# Recognition along a helix of ArsD

An aspartate stands midway along a helix of ArsD, with basic residues a turn before it and a run of nonpolar side chains after it. This protein, the arsenical resistance operon trans-acting repressor from Sporomusa, was the target of a 75-residue minibinder whose second and third helices lay against that stretch. All structures and outcomes here are model predictions, and experiments might show different effects on binding.

Target sequence: MKNKDCVLIEVYGGTNPNSELDQSGKQAAWEIASYEDLVKELKKSFGNSVAIRYIDTDVKGIQNDKCRQLVEAGKPFPFTVINGEPCIVGGINSKLVRRFLDERAFQMLEKLNAQNK

Starting binder: SKEPLEEFVKELKKLEKLASKEDRKRIRKKIRLLEKILGSSEELFERAMEYKEFIYGTMLFMVFQYQEEKAAANQ

Predicted structure:
Amino acid sequence: MKNKDCVLIEVYGGTNPNSELDQSGKQAAWEIASYEDLVKELKKSFGNSVAIRYIDTDVKGIQNDKCRQLVEAGKPFPFTVINGEPCIVGGINSKLVRRFLDERAFQMLEKLNAQNK
Amino acid sequence: SKEPLEEFVKELKKLEKLASKEDRKRIRKKIRLLEKILGSSEELFERAMEYKEFIYGTMLFMVFQYQEEKAAANQ
Repeated sequence: MKNKDCVLIEVYGGTNPNSELDQSGKQAAWEIASYEDLVKELKKSFGNSVAIRYIDTDVKGIQNDKCRQLVEAGKPFPFTVINGEPCIVGGINSKLVRRFLDERAFQMLEKLNAQNK
Repeated sequence: SKEPLEEFVKELKKLEKLASKEDRKRIRKKIRLLEKILGSSEELFERAMEYKEFIYGTMLFMVFQYQEEKAAANQ
């Protein structure tokens, strides 16, 4: 049985225009290492209930309108997007991701409880 | 069975007593919802348990992380 409530987490990585680290390539290495750490932590805790992927915006662009608005507003990469909603900007933070997953789980349970027979 | 969720709620109640005022409010809301689910029909309970990995993985992990952060702050 397919778990329709699998949460998709996308990390949008990209070049920040005025960052000295971006000119040296060190930001990309930090983003990838941080992303890999996030993947390990989330898979350990949630297994197949979480799908996580990295979006290289320098290669693929930004297809998420809300992420595009964040770039236009000057918000720095990386962005963490949970089921299409940007939740974290400027860094990768597993504690915050887990907090957002908790809030989403709570909202799902509230919706289910409100539909009770 | 409902027993694993009942045990989890007991742990959340312990954490509620130790938490800061703002965190206590947030934890209390979660406890109330879980208790409603525990008291609901078997059908609603079974539907809620389709999210069990998120319930236990997210909420339990936050409980442990809060305890670690509190212990570190007290040192």

Each round applied one or two mutations to the binder and was compared with the best design so far.

## The flanks of the target helix

The first round put glutamate in place of Tyr51 and leucine in place of Met59. The tyrosine had hydrogen-bonded to the target's Asp5 and packed against its Met108 and Leu112, while the methionine only grazed its Asp102 and Phe106. The result was a predicted loss, with no reliable placement of the binder. Trading a ring for a carboxylate near Asp5 could explain this, although the mutations were not separated.

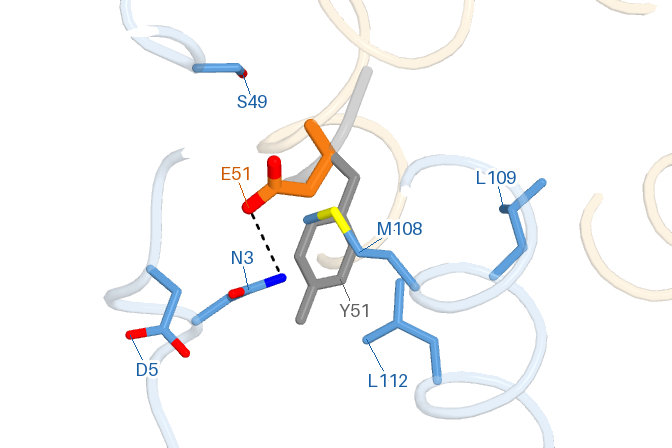
Glutamate in place of Tyr51 near the target's Asp5, Met108 and Leu112, with the old side chain gray, the new one orange and target residues blue. These views use one predicted model apiece and draw its polar contacts as dashes; the text follows the consensus of the predictions, so the two can differ.

Next came tyrosine in place of Lys29, which had no lasting contact with the target. Predicted binding was essentially unchanged, and the lysine stayed. The tyrosine packed against the target's Glu110 and hydrogen-bonded to it, but this contact apparently added little.

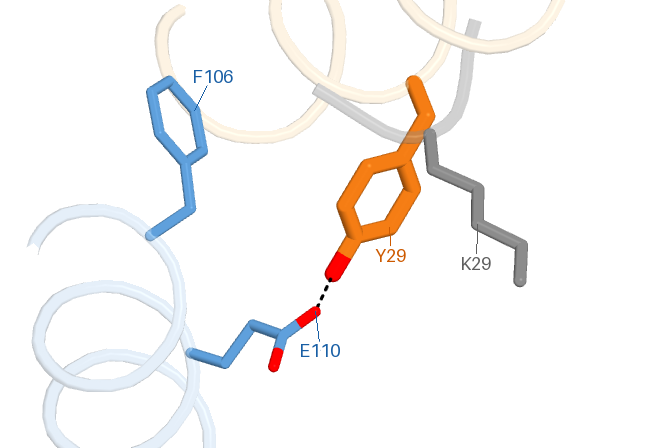
Tyrosine in place of Lys29, with the target's Phe106 and Glu110.

Round three used leucine in place of both Lys36 and Thr58. The lysine had brushed the target's Asn113, and the threonine sat against its Phe46, Leu101 and Asp102. A predicted loss followed, and the binding position became uncertain. Leucine may have been too bulky for the threonine's niche, though either mutation could have been responsible.

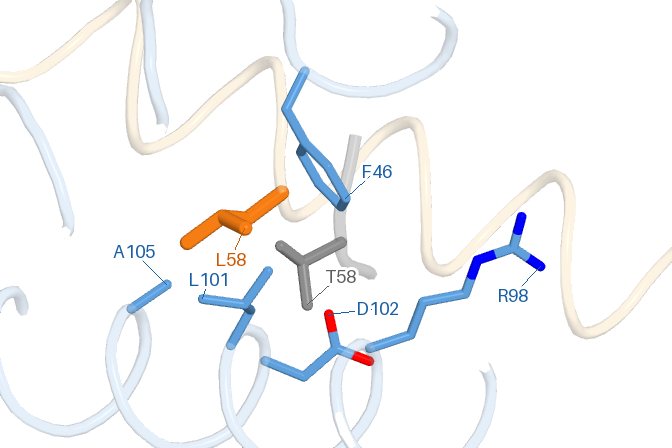
Leucine in place of Thr58, beside the target's Phe46, Leu101 and Asp102.

Alanine in place of Lys30 was combined with glutamine in place of Leu44. The lysine had formed a salt bridge with the target's Asp102 and leaned on its Phe106, while the leucine met its Leu112 and Asn116. The pair brought a predicted loss and no dependable model of the complex. Removing a charge pair and making a nonpolar contact polar were both plausible costs.

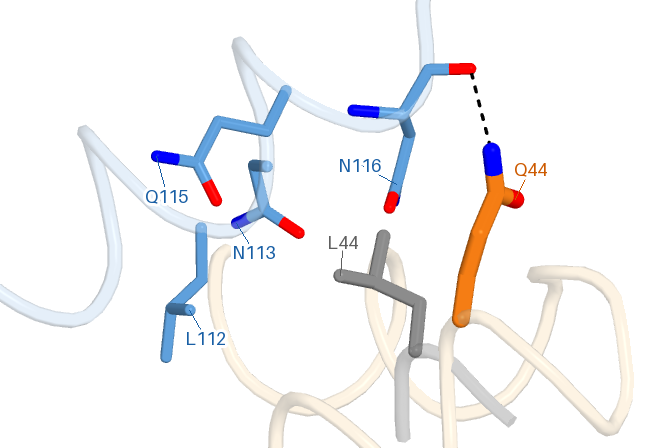
Glutamine in place of Leu44, near the target's Leu112 and Asn116.

Round five tried arginine in place of Lys30, the partner of the target's Asp102 and Phe106, with leucine in place of Phe64, which made no consistent contact. This was a predicted gain, and both mutations were carried forward. Arginine kept the lysine's partners, Leu64 stayed clear of the target, and the binder's Ile55 reached Phe106. Arginine's broad guanidinium group may suit a carboxylate beside a ring, but neither mutation could be credited alone.

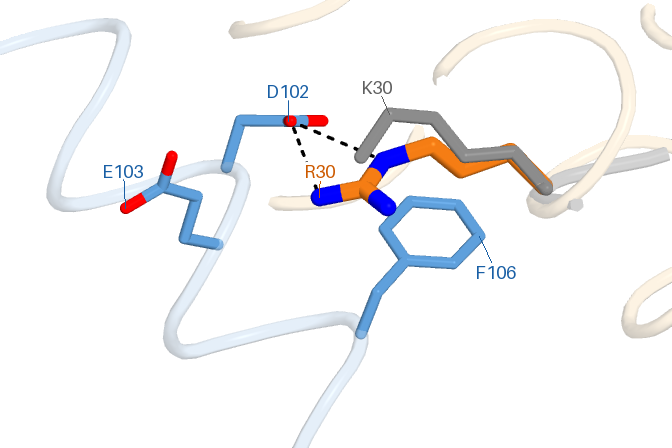
Arginine in place of Lys30, with the target's Asp102, Glu103 and Phe106.

## The nonpolar face and its rim

Asparagine in place of Leu33 came with phenylalanine in place of Tyr51. The leucine had covered the target's Leu109, Glu110 and Asn113, and the tyrosine its Asp5, Met108 and Leu112. The predicted loss was large, leaving the binder without a settled position. A polar amide over Leu109 was one possible cause, and the missing tyrosine hydroxyl another.

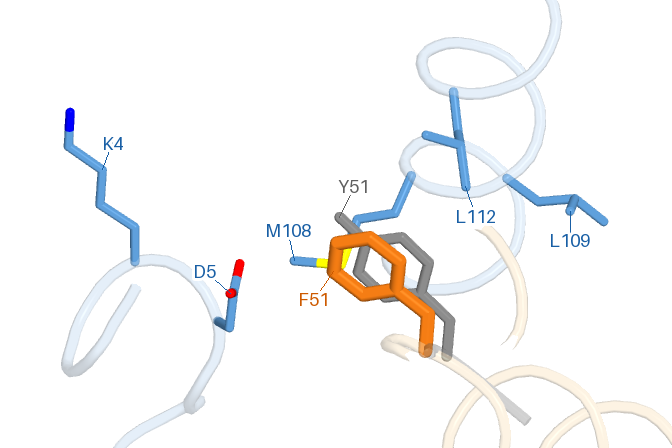
Phenylalanine in place of Tyr51, near the target's Asp5, Met108 and Leu112.

Round seven tested methionine in place of Phe61, whose ring rested on the target's Arg98. It gave a predicted loss. Methionine touched Arg98 and the target's Ser45, but the binder's Ile55 left Phe106, and its Glu69 lost a salt bridge to the target's Lys95. These distant changes suggested a small shift of the whole helix.

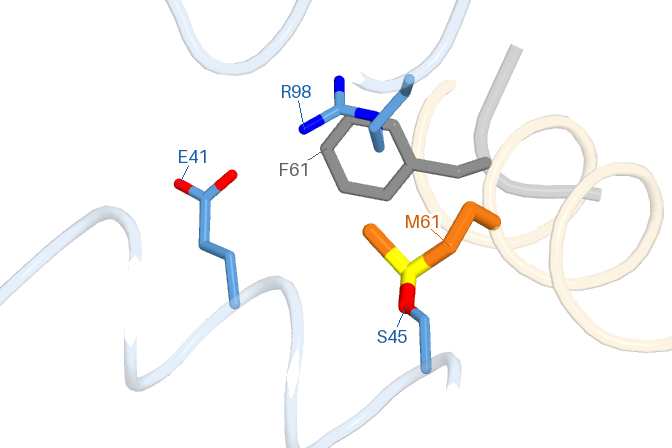
Methionine in place of Phe61, with the target's Glu41, Ser45 and Arg98.

Lysine in place of Arg26 was paired with alanine in place of Phe54. The arginine had bridged to the target's Asp102 while lying near the like charge of its Arg99; the phenylalanine nestled among its Val7, Phe46, Ser49, Leu101 and Ala105. The outcome was a predicted loss. Lys26 paired with the target's Glu103 instead, Ala54 scarcely reached Ala105, and the binder's Thr58 lost its packing on Leu101 and hydrogen bond to Asp102. An emptied hydrophobic pocket was a likely, though unisolated, cause.

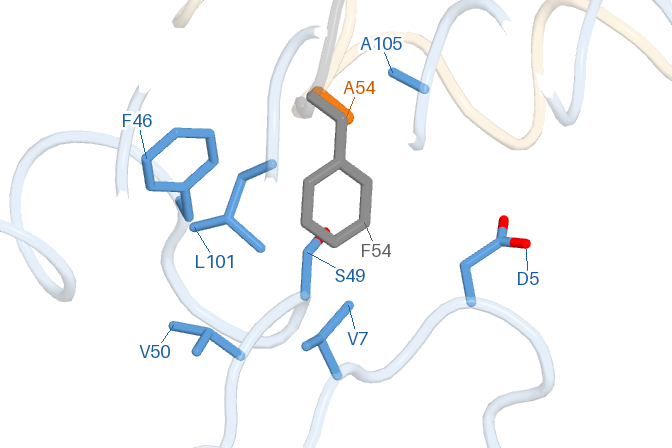
Alanine in place of Phe54, among the target's Val7, Phe46, Leu101 and Ala105.

The ninth round introduced glutamine in place of Ile55, which packed against the target's Phe106 and Leu109, and alanine in place of Gln65, which touched its Lys95. Together they caused a large predicted loss, and no convincing complex emerged. An amide would probably find few hydrogen-bond partners on that oily patch, though the shortened side chain at 65 may also have mattered.

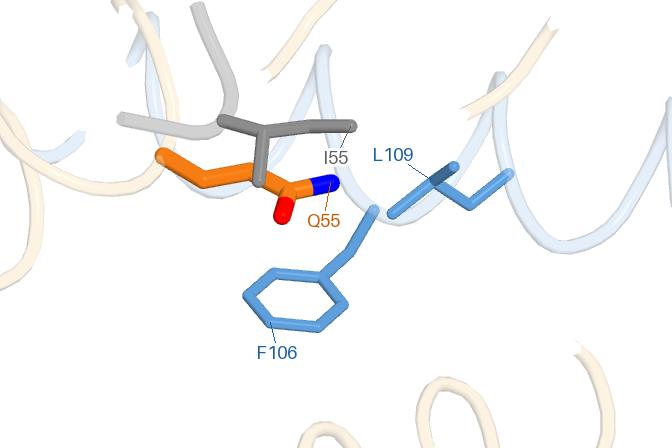
Glutamine in place of Ile55, facing the target's Phe106 and Leu109.

Proline in place of Leu33 accompanied asparagine in place of Glu50. The leucine lay across the target's Leu109, Glu110 and Asn113, and the glutamate was near the like-charged Asp5 of the target. A large predicted loss resulted, with the docking unresolved. Proline lacks the amide hydrogen that a helix uses, and the likely distortion may have outweighed any relief of repulsion.

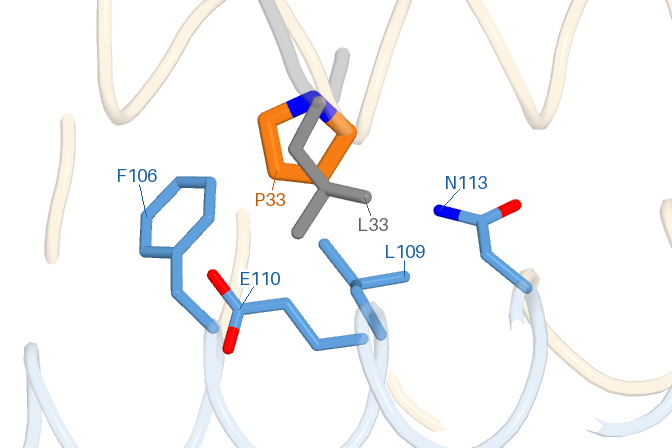
Proline in place of Leu33, with the target's Phe106, Leu109, Glu110 and Asn113.

Round eleven had just glutamine in place of Tyr51, the ring against the target's Asp5, Met108 and Leu112. This alone produced a large predicted loss and an uncertain binding position. Together with the earlier variants, it suggested that the site favored an aromatic surface with a polar tip, a combination that glutamate, phenylalanine and glutamine all lack.

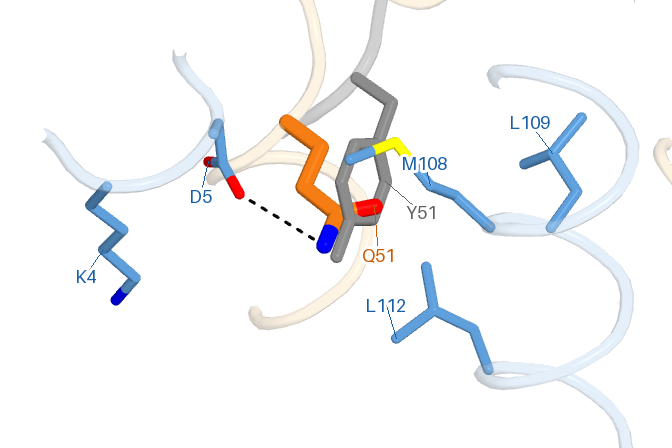
Glutamine in place of Tyr51, beside the target's Asp5, Met108 and Leu112.

Round twelve combined valine in place of Ala48, which barely reached the target's Leu109 and Leu112, with methionine in place of Phe61, the ring on its Arg98. A predicted gain made this the best design so far. Valine packed against both leucines, and methionine met the target's Phe46 as well as Arg98. The binder's Arg30 left Phe106 and added a hydrogen bond to the backbone of Asp102. Since methionine alone had been a predicted loss, valine probably made the difference by filling a gap.

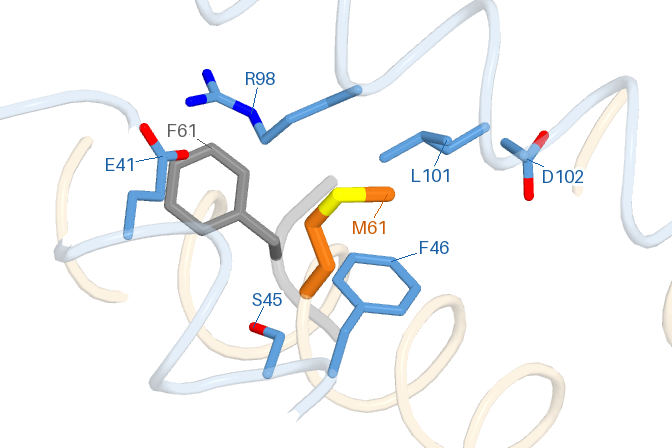
Methionine in place of Phe61, with the target's Ser45, Phe46 and Arg98.

## The neighboring loop and the helix edges

Proline in place of Glu53 was tried with isoleucine in place of Met62. The glutamate had hydrogen-bonded to the backbone of the target's Asn48 and packed on its Ser49; the methionine just skimmed its Asp102. The binder suffered a large predicted loss and could not be placed reliably. Proline may have both removed the link to that loop and bent the third helix, with isoleucine's share unknown.

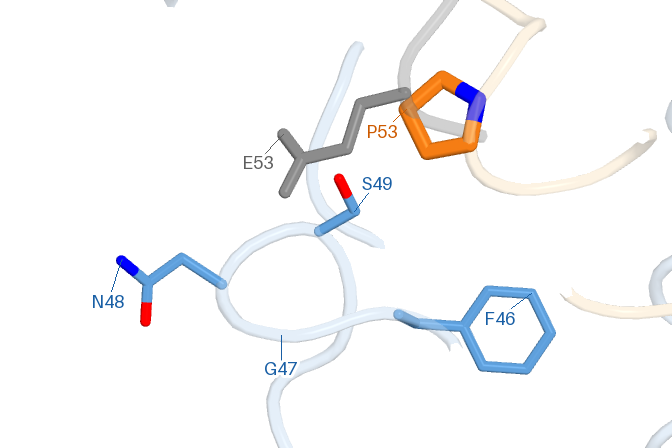
Proline in place of Glu53, beside the target's Asn48 and Ser49.

Round fourteen brought glutamate in place of Leu33 and leucine in place of Gln65. Leu33 had spanned the target's Phe106, Leu109, Glu110 and Asn113, whereas Gln65 only brushed its Lys95 and Arg98. The predicted loss was large, and no trustworthy arrangement remained. A carboxylate would seem ill suited to nonpolar neighbors and Glu110, although position 33 was never mutated alone.

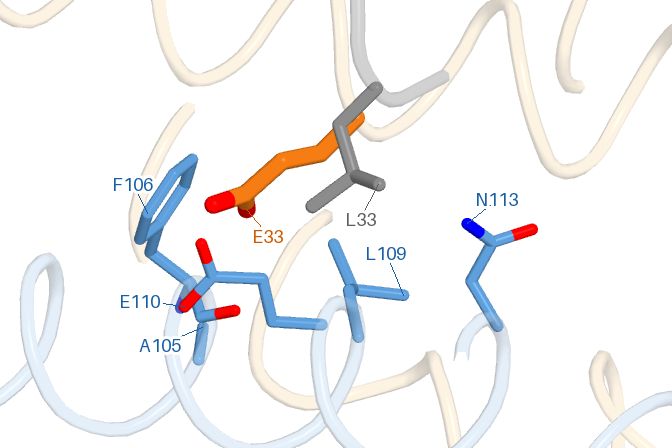
Glutamate in place of Leu33, laid onto the earlier design's pose near the target's Phe106, Leu109 and Glu110.

Serine in place of Leu34 altered a residue in only glancing contact with the target's Leu109. It led to a large predicted loss, with no well-defined complex. So light a contact did not explain the result; the leucine may have helped hold the binder's own helices together.

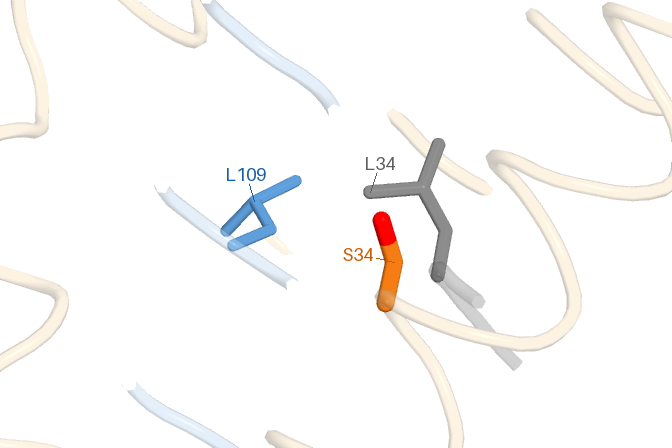
Serine in place of Leu34, near the target's Leu109.

Histidine in place of Arg26 was joined by isoleucine in place of Met61. The arginine had been salt-bridged to the target's Asp102, and the methionine lay against its Phe46 and Arg98. Here the model gave a large predicted loss and no secure placement. Histidine is shorter and mostly uncharged, while isoleucine branches close to the backbone, so either might have fitted poorly.

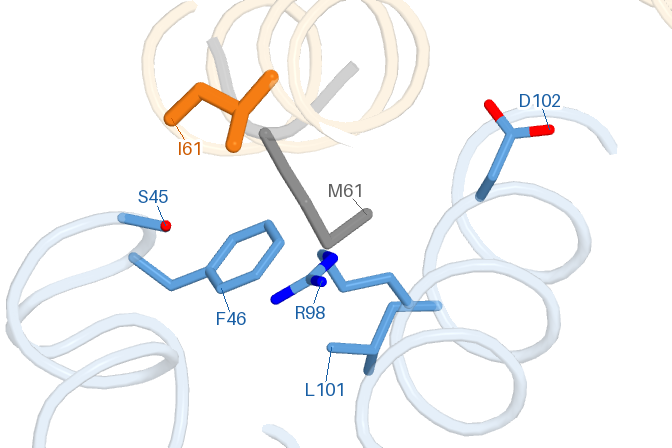
Isoleucine in place of Met61, with the target's Phe46 and Arg98.

Round seventeen set tyrosine in place of both Lys36, which packed on the target's Asn113, and Gln65, at the fringe of its Lys95 and Arg98. The net effect was a predicted loss. The rings met Asn113 and Lys95, respectively, and some packing appeared elsewhere, but the binder's Ile37, Ser41 and Tyr51 lost contacts with the target's Leu109, Asn116 and Asp5. Added bulk at the edges may have nudged the binder out of register.

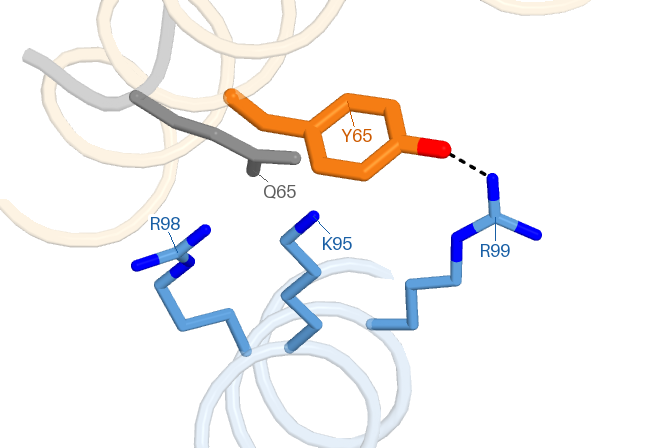
Tyrosine in place of Gln65, near the target's Lys95 and Arg98.

## Around Asp102

Tyrosine in place of Arg30 changed a residue that held the target's Asp102 through a salt bridge and a backbone hydrogen bond. The predicted gain was large, and the mutation was kept. Tyrosine hydrogen-bonded to both the side chain and backbone of Asp102 while packing against it and the target's Ala105, Phe106 and Leu109. The binder's Arg26 retained its salt bridge and gained packing on Asp102 and Phe106, although some contacts farther along the helix lapsed. The ring apparently served the aspartate and its nonpolar surroundings at once.

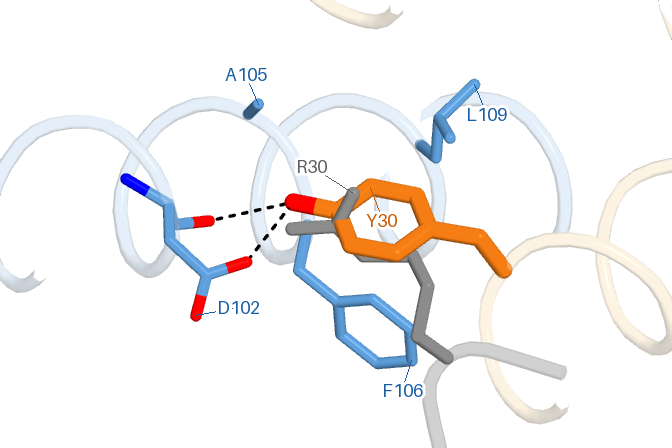
Tyrosine in place of Arg30, with the target's Asp102, Ala105, Phe106 and Leu109.

Lysine in place of Tyr30 returned the starting residue to that spot among the target's Asp102, Ala105, Phe106 and Leu109. A large predicted loss ensued. Lysine formed a salt bridge with Asp102 and touched Phe106, but missed Ala105 and Leu109, and the added packing by the binder's Arg26 disappeared. Charge pairing seemed a poor substitute for the ring's fit.

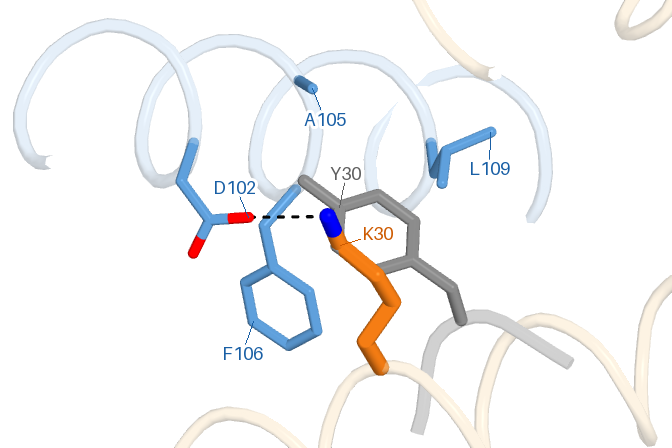
Lysine in place of Tyr30, with the target's Asp102, Ala105, Phe106 and Leu109.

## The surface as a whole

The best design overall came from round eighteen. Carrying Tyr30, Val48, Met61 and Leu64, it showed a large predicted gain over the start and a confidently modelled interface.

Final binder: SKEPLEEFVKELKKLEKLASKEDRKRIRKYIRLLEKILGSSEELFERVMEYKEFIYGTMLMMVLQYQEEKAAANQ

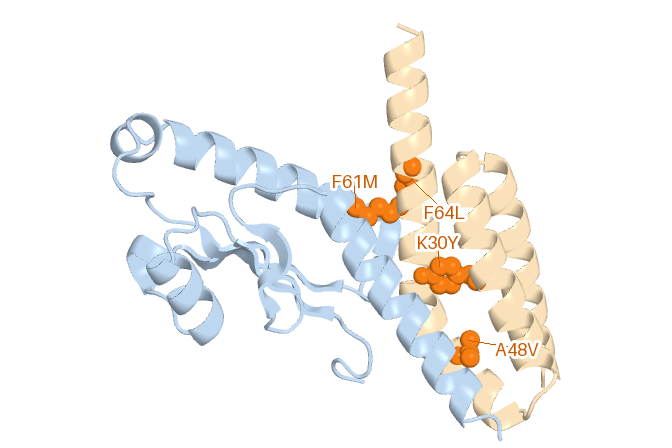
The final complex, with the target pale blue, the binder pale orange and side chains that differ from the start as orange spheres.

The predictions favored tyrosine at binder position 30, joining hydrogen bonds at the target's Asp102 to packing on its Ala105, Phe106 and Leu109, with the binder's Arg26 supplying the counter-charge. They also favored tyrosine at 51, between the target's Asp5 and Met108, valine at 48 against its Leu109, and leucine at 34, perhaps for the fold.

Paired mutations gave less certain support for nonpolar side chains at binder positions 33, 44 and 55, a large ring at 54 in the pocket by the target's Phe46 and Leu101, and compact threonine at 58. Methionine at 61 was favored only alongside Val48. The predictions argued against polar or charged groups on the nonpolar face, prolines within the contacting helices, an emptied pocket at 54, and extra bulk at the rim that disturbed the central fit.